# A minibinder against CopC

The starting design was a 94-residue minibinder aimed at the copper resistance protein CopC from Methylocystaceae. All structures and binding effects described here were computed, not observed in experiments.

Target sequence: MRQTVIVALLASLYGAGGAQAHASLDHAEPRVGNTVSPAPSTVTLWFTQNIEQAFTTIAVFNSAGARVDIGGTHVSTEESRAQVRLKACPPGVYRVRWRALSVDTHKTEGSFTFVVSP

Starting binder: SDDDDDDDADESEVDPNGNWTNRYVSNADVVREIRDYLFRLAYRLLREVRANGGDEELIEFIRQIIEAVRIVARAATARSIAQLLQLKRILEAL

Computed backbone of the complex, before any changes:
């Protein structure tokens, strides 16, 4: 009876499958390597496939390695878009690190910089 | 440049500063990450159910999801990851 429920639960997963496409970073705001003014209040990433919110993250670091995003990456399933809010960002170099789990079950990661000018 | 007339227009896309995209995380690391998340979620739900009347059928169901997670997470394939994500949706609906 306990094993029967586990077997039934596992059998219900039988139809679960993954697609073969991968989520790649399509573009970003701020753009990869760009110099921006004024300081942005968000970092937004657009992906080529839909992504899973629970396993998709964006972190943003200043040149001293301190985190400047507020956390709580928001993912819009309709637009394959992930976003974080930033604390105040004085002029300097910032590094974005991201990880995204696509609905096709592949997890990818990337890193890029942008610059805030005076 | 002669052949690439607007070579300097795309310099921002090539990053000598270590920008990179599309590095894959191994399936084993993904399975471990999802498994650990599901265990944390499931054990939190167990505590909540026990604190709110201790519904024994729901407790047993959550324990069976935990066992399903353990079984599925033995493999590190695209299929096992998809199955873990389906178990995630079940737990989150509780």
């Amino acid at each position: 009876m306990r094993q029967t429920v586990i077997v039934a639960l596992l059998a219900s997963l039988y139809g679960a499958g993954g697609a073969q496409a991968h989520a790649s970073l399509d573009h970003a705001e701020p753009r990869v390597g760009n110099t921006v003014s004024p300081a942005p209040s968000t970092v937004t990433l657009w992906f080529t496939q839909n992504i899973e919110q629970a396993f998709t993250t964006i972190a943003v670091f200043n040149s001293a390695g301190a985190r400047v995003d507020i956390g709580g990456t928001h993912v819009s399933t309709e637009e394959s878009r992930a976003q974080v809010r930033l604390k105040a960002c004085p002029p300097g170099v910032y590094r974005v690190r991201w990880r995204a789990l696509s609905v096709d079950t592949h997890k990818t990661e990337g890193s890029f910089t942008f610059v805030v000018s005076p | 440049s002669d052949d690439d007339d607007d070579d300097d227009a795309d310099e921002s896309e090539v990053d000598p500063n270590g920008n990179w995209t599309n590095r894959y995380v191994s399936n084993a690391d993904v399975v471990r990450e999802i498994r650990d998340y599901l265990f944390r979620l499931a054990y939190r739900l167990l505590r909540e159910v026990r604190a709110n009347g201790g519904d024994e059928e729901l407790i047993e169901f959550i324990r069976q999801i935990i066992e399903a997670v353990r079984i599925v997470a033995r493999a590190a394939t695209a299929r096992s990851i998809a199955q873990l994500l389906q178990l995630k949706r079940i737990l989150e609906a509780l």

The binder's second strand paired with the target strand around Lys107 to Ser111. On helix 1, binder Glu33 formed a salt bridge with target Lys107, while Ile34 and Tyr37 rested on target Phe55. Helix 3 reached target Glu52, Phe55, Leu101 and Thr105, and helices 2 and 3 both touched the target's N-terminal segment.

A script chose the substitutions, all in the binder. Each variant was built on the current lead and compared with it.

## The Phe55 patch and the adjoining strand

The first variant combined S12N, E33K, I65V and L87T. Besides its salt bridge, Glu33 lay against target Phe55; Ile65 grazed target Leu9, Leu87 touched target Leu13, and Ser12 had no steady partner. The modelled interaction became far weaker, and no reliable pose emerged. Placing a positive charge beside target Lys107 was a plausible cause, though not an isolated one.

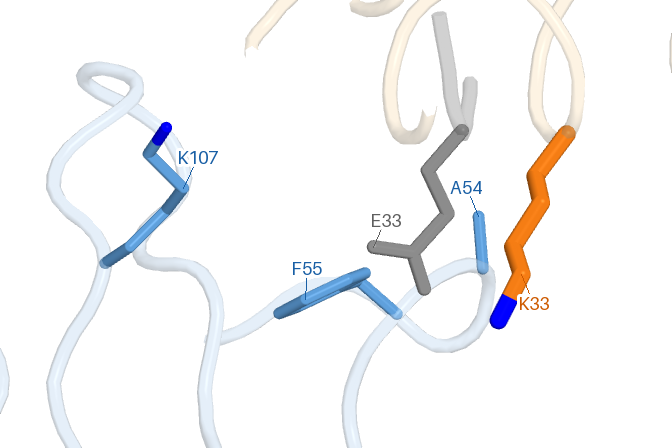
E33K near target Ala54, Phe55 and Lys107, with the old side chain gray, the new one orange and target residues blue. Throughout, dashed lines are the polar contacts of just the one model drawn; the text follows the consensus of the predictions, so the two can differ.

T21W and Q64F came next. Thr21 sat against target Leu25 and Trp98, while Gln64 hydrogen-bonded to the target's Arg2 backbone and touched its Val5 and Ile6. The pair was predicted to diminish binding sharply, leaving the binder's placement uncertain. Tryptophan may have been too bulky for the strand junction.

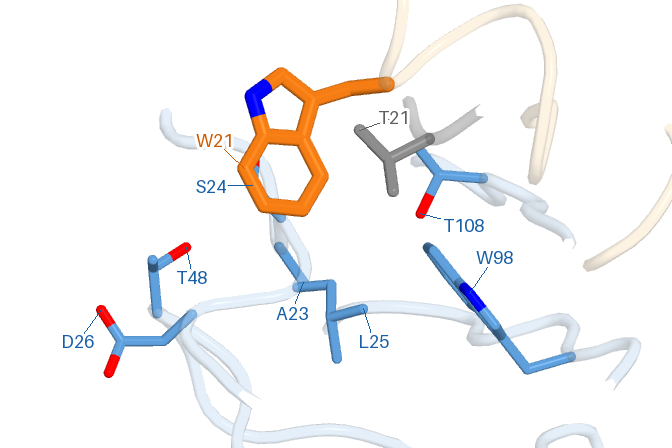
T21W laid onto the earlier design's pose, near target Ser24, Leu25, Trp98 and Thr108.

Q64E changed the same glutamine, alongside A78R, where alanine only brushed target Thr105. The modelled interaction got stronger, and this variant became the current lead. Glu64 touched target Gln3, and Arg78 hydrogen-bonded to target Thr105, His106 and the Asp104 backbone. These bonds probably helped anchor helix 3, although either substitution could have contributed.

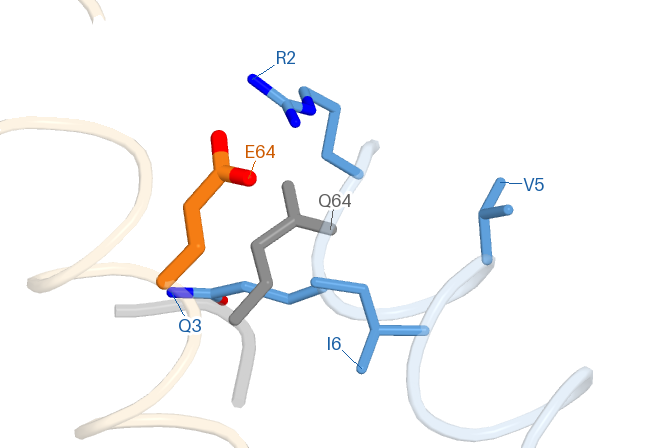
Q64E beside target Arg2, Gln3, Val5 and Ile6.

Y24I and E33V replaced the tyrosine that hydrogen-bonded to target His22 and lay against target His106 and Thr108, and the glutamate paired with target Lys107. Predicted binding fell steeply, with no dependable pose. Neither aliphatic side chain could have supplied the original polar interaction.

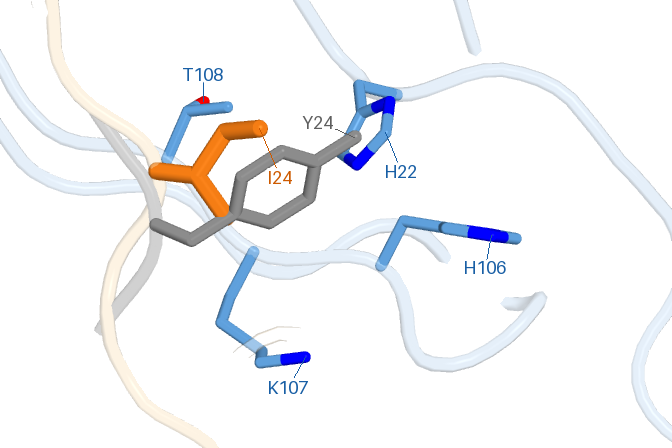
Y24I among target His22, His106, Lys107 and Thr108.

Another variant carried Y37V, F61A, E67R and R78S. Tyr37 covered target Ala54 and Phe55, Phe61 touched target Arg2, Glu67 had no regular contact, and Arg78 held its new hydrogen bonds. The modelled interaction weakened greatly, and the complex could not be placed with confidence. Removing two aromatic rings may have cost both interface and internal packing.

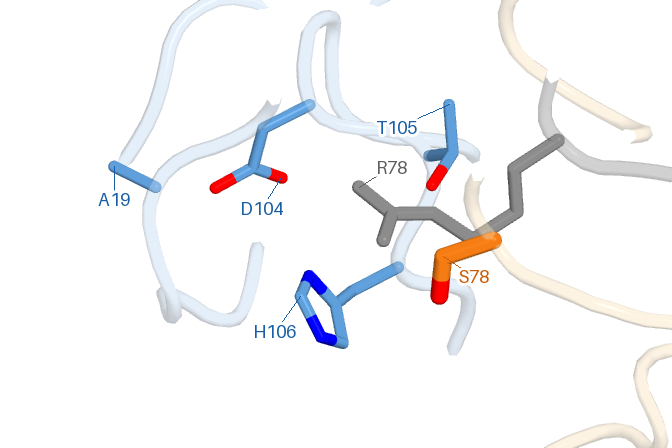
R78S near target Asp104, Thr105 and His106.

E33Q, E67Y, R79Y and Q83R altered the salt-bridging glutamate, the unengaged Glu67, and Arg79 and Gln83, which touched target Tyr14 and Leu10 respectively. Together they were predicted to diminish binding. Gln33 kept only a hydrogen bond to target Lys107, and the other new residues found no steady partners. The loss of the charge pair was one likely factor.

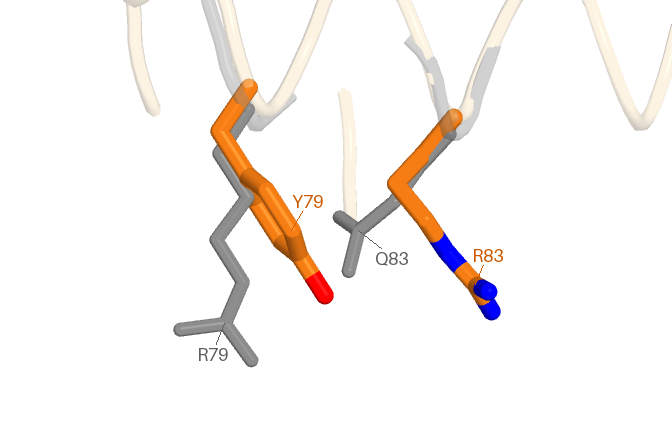
Q83R and R79Y, with the old binder laid onto the new pose and no target residue close enough to draw.

## Around Thr105, His106 and Lys107

D5R changed a loop residue without lasting target contacts, and R78E reversed the charge of the arginine bonded to target Asp104, Thr105 and His106. Predicted binding was essentially unchanged, so the current lead stayed. Glu78 still hydrogen-bonded to target His106, suggesting that this site did not require a positive charge.

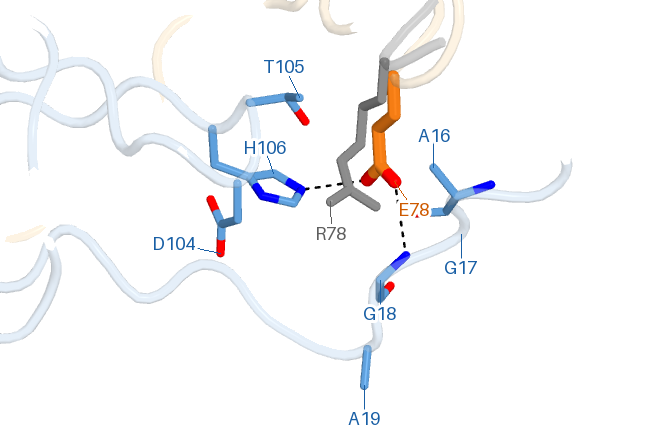
R78E beside target Asp104, Thr105 and His106.

Y24H and I81E replaced the tyrosine by target His22 and the isoleucine resting on target Thr105. The modelled interaction became much weaker. His24 retained only target Thr108, while Glu81 still touched Thr105 and added a hydrogen bond to it. The shorter ring, or a charge at a formerly nonpolar contact, could have been responsible.

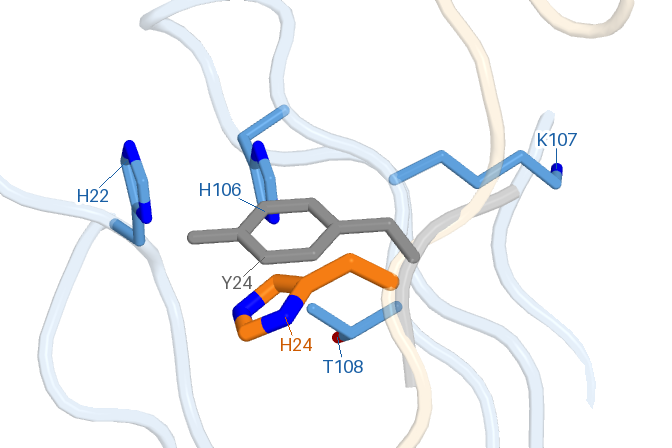
Y24H near target His22, His106, Lys107 and Thr108.

In the V30T and R70L variant, the original valine lay against target Lys107 and the arginine had no consistent partner. The pair was predicted to boost binding and was carried forward. Thr30 kept the lysine contact and Leu70 stayed unengaged, so local contacts did not explain the gain. Elsewhere, binder Trp20 settled onto target Val32 and Phe112, and binder Asn19 paired backbones with target Thr113.

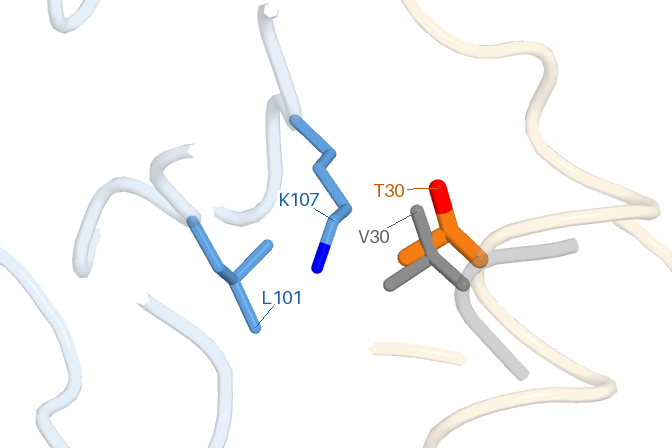
V30T next to target Leu101 and Lys107.

T21S and I59M changed the threonine now hydrogen-bonded to target Ser111 and an isoleucine with no steady target contact. The modelled interaction stayed about level, and the pair was not kept. Ser21 preserved backbone and side-chain bonds to Ser111, so a small hydroxyl-bearing residue appeared sufficient.

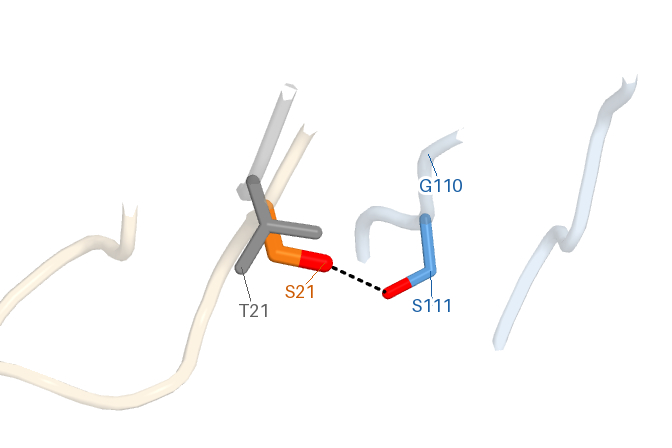
T21S beside target Gly110 and Ser111.

R78Y was tested with L85I. Arg78 now bonded to target Gln20 and touched target His106, while Leu85 contacted target Glu52, Phe55 and Leu101. Predicted binding declined. Tyr78 lay on target Thr105 and His106 without a hydrogen bond, and Ile85 touched target Leu101 and Thr105 but left Glu52 and Phe55. Leucine's shape probably suited that patch better.

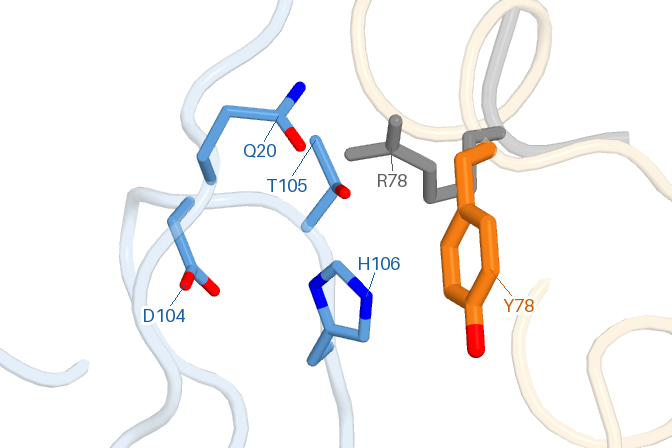
R78Y near target Gln20, Asp104, Thr105 and His106.

N22I, I34V, A68V and R78S followed. Asn22 rested on target Trp98 and Ile34 on target Phe55, Ala68 had no steady contact, and Arg78 still reached target Gln20 and His106. The modelled interaction strengthened, making this the current lead. Ile22 only skimmed the target's strands, Val34 kept Phe55, Val68 gained target Ile6, and Ser78 hydrogen-bonded to target Thr105. The new hydrophobic contact may have helped. Since R78S had also appeared in a much weaker predicted binder, its companions evidently mattered.

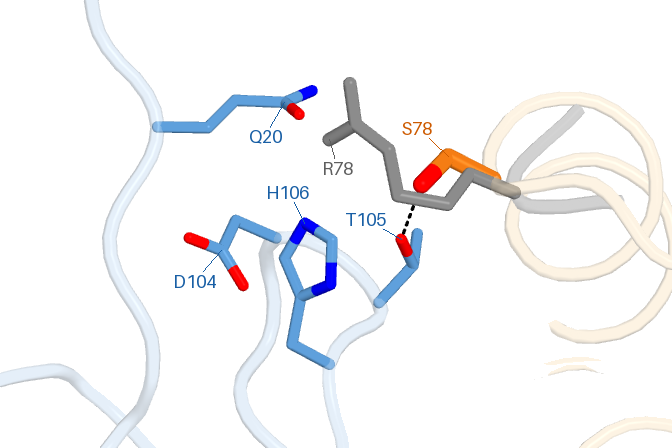
R78S among target Gln20, Asp104, Thr105 and His106.

## The strand edges and the target's N-terminal helix

N19R and Q83E replaced an asparagine that touched target Gly33 and paired with target Thr113, and a glutamine that grazed target Leu10. They made no appreciable difference to predicted binding and were set aside. Arg19 kept the Thr113 bond, which needs only the backbone, and Glu83 lay against Leu10.

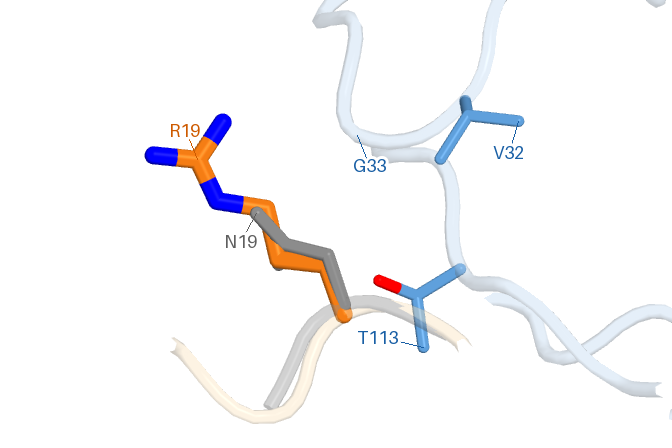
N19R near target Val32, Gly33 and Thr113.

V25T came with R79K. Val25 paired backbones with target Lys107 and nestled against target Lys107, Thr108 and Glu109, whereas Arg79 just reached target Tyr14. The modelled interaction got weaker. Thr25 kept Lys107 and hydrogen-bonded to Glu109 but lost close packing with Thr108 and Glu109; Lys79 had no stable partner. The polar bond may have been a poor trade for that packing.

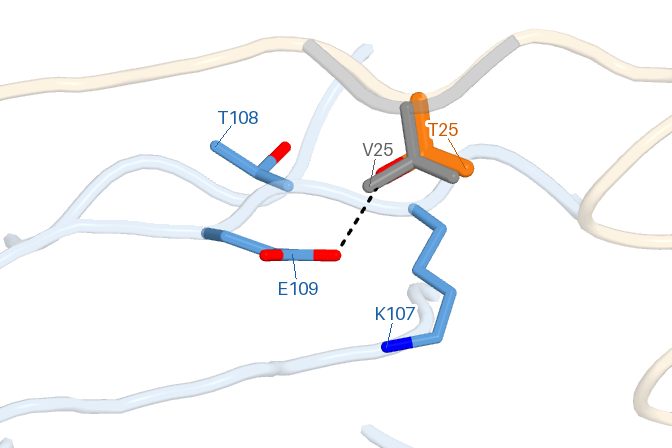
V25T against target Lys107, Thr108 and Glu109.

I81A and A82M changed two neighbors of target Thr105, the isoleucine in firm contact and the alanine only marginally so. This combination was predicted to diminish binding. Ala81 still touched Thr105 and Met82 spread across target Ala16, Asp104 and Thr105, but binder Ser78 lost its hydrogen bond. Redistributing the bulk may have unsettled helix 3.

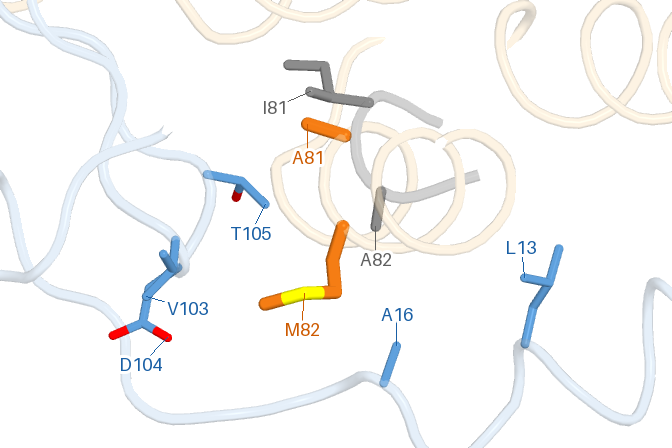
A82M and I81A near target Leu13, Ala16, Asp104 and Thr105.

E60P and Q83Y replaced an unengaged glutamate and the glutamine at the edge of target Leu10. Predicted binding held steady, and the current lead remained. Pro60 made no regular contact, while Tyr83 reached target Leu9 and Leu13, where extra packing seemed to add little.

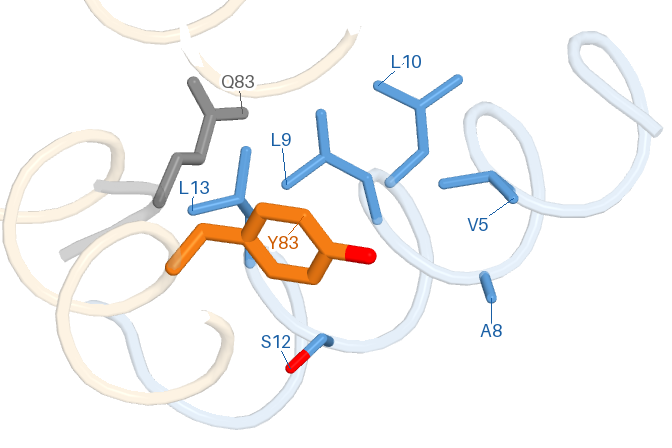
Q83Y beside target Leu9, Leu10 and Leu13.

V34I, Y37F, E60A and E64F were applied together. Val34 and Tyr37 sat on target Phe55, Glu60 was free, and Glu64 now touched target Arg2 and bonded to its backbone. The modelled interaction weakened. Ile34 added target Leu101, Phe37 kept the tyrosine's contacts, Ala60 stayed free, and Phe64 moved to target Leu9. Losing the Arg2 hydrogen bond was a possible reason.

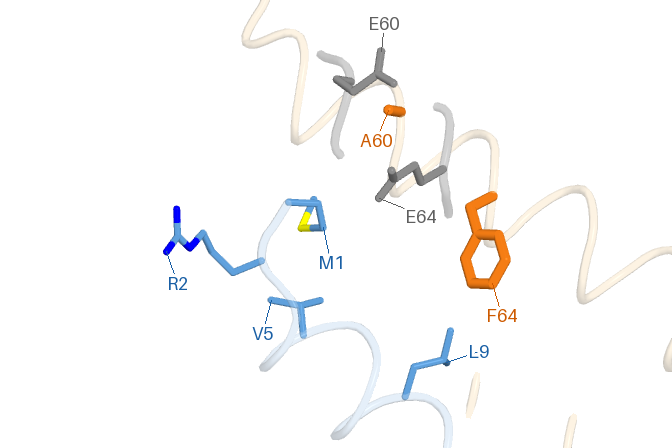
E64F and E60A near target Met1, Arg2, Val5 and Leu9.

V25F changed the valine alongside target Lys107 to Glu109, and L87Q a leucine that no longer had a steady partner. Predicted binding dropped. Phe25 retained the valine's contacts and Gln87 made none, but the pose shifted and binder Glu64 stopped resting on target Arg2. The larger ring may have forced that adjustment.

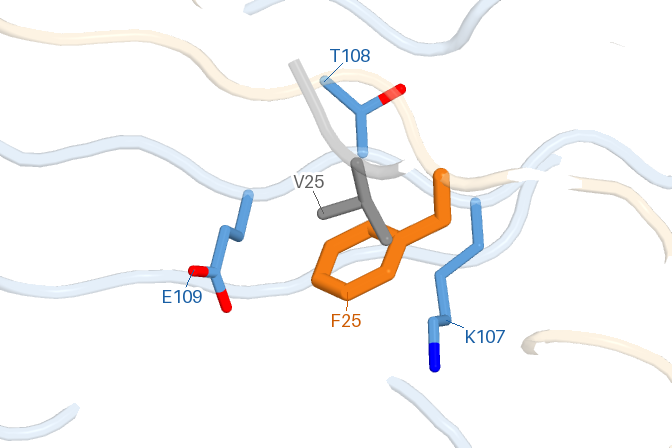
V25F against target Lys107, Thr108 and Glu109.

D8P, R23F, V25A and Q83E formed a further variant. Asp8 brushed target His22, Arg23 formed a salt bridge with target Glu109, Val25 lay along the same strand, and Gln83 grazed target Leu10. The set was predicted to diminish binding. Phe23 and Ala25 kept their backbone bonds, but the salt bridge disappeared and Ala25 touched only target Lys107; either loss could have mattered. Pro8 made no contact, and Glu83 touched target Leu10 and Leu13.

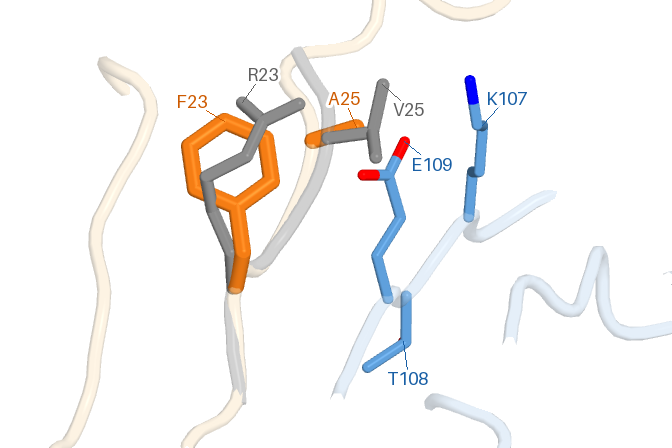
V25A and R23F along target Lys107, Thr108 and Glu109.

## What the target favored

The best design carried N22I, V30T, I34V, Q64E, A68V, R70L and A78S. Its modelled interaction was far stronger than the starting design's, and its interface was predicted with confidence.

Final binder: SDDDDDDDADESEVDPNGNWTIRYVSNADTVREVRDYLFRLAYRLLREVRANGGDEELIEFIREIIEVVLIVARAATSRSIAQLLQLKRILEAL

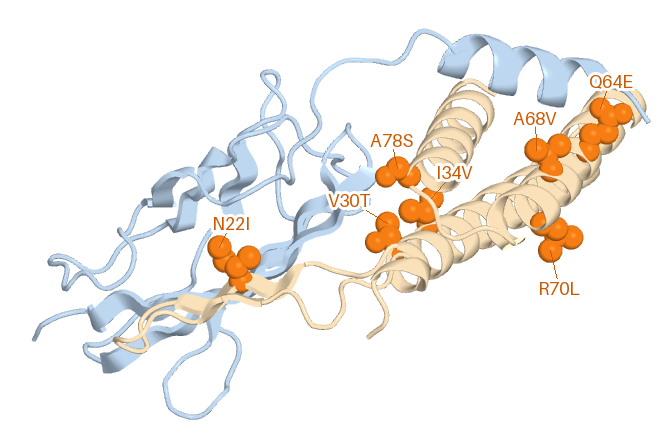
The final complex, with the target pale blue, the binder pale orange and side chains that differ from the start as orange spheres.

Because substitutions always came in groups, preferences at single positions are inferences. The predictions favored a binder strand whose positions 19, 21, 23 and 25 paired with target Thr113, Ser111, Glu109 and Lys107. It was best served by a small hydroxyl side chain at 21, arginine at 23, tyrosine at 24 and valine at 25, with binder Trp20 covering target Val32 and Phe112.

Around target Phe55, the predictions favored hydrophobic packing from binder Val34, Tyr37 and Leu85, bordered by complementary charges: binder Glu33 for target Lys107, and binder Lys88 and Arg89 for target Glu52. Near target Thr105, they favored isoleucine at binder position 81 and a polar hydrogen-bonding residue of either charge or none at 78. Binder Glu64 and Val68 suited target Arg2 and Ile6.

The changes to avoid, on these predictions, were removing the negative charge at binder position 33, placing bulky aromatics at 21, 25 or 64, and replacing Tyr24 or Ile81.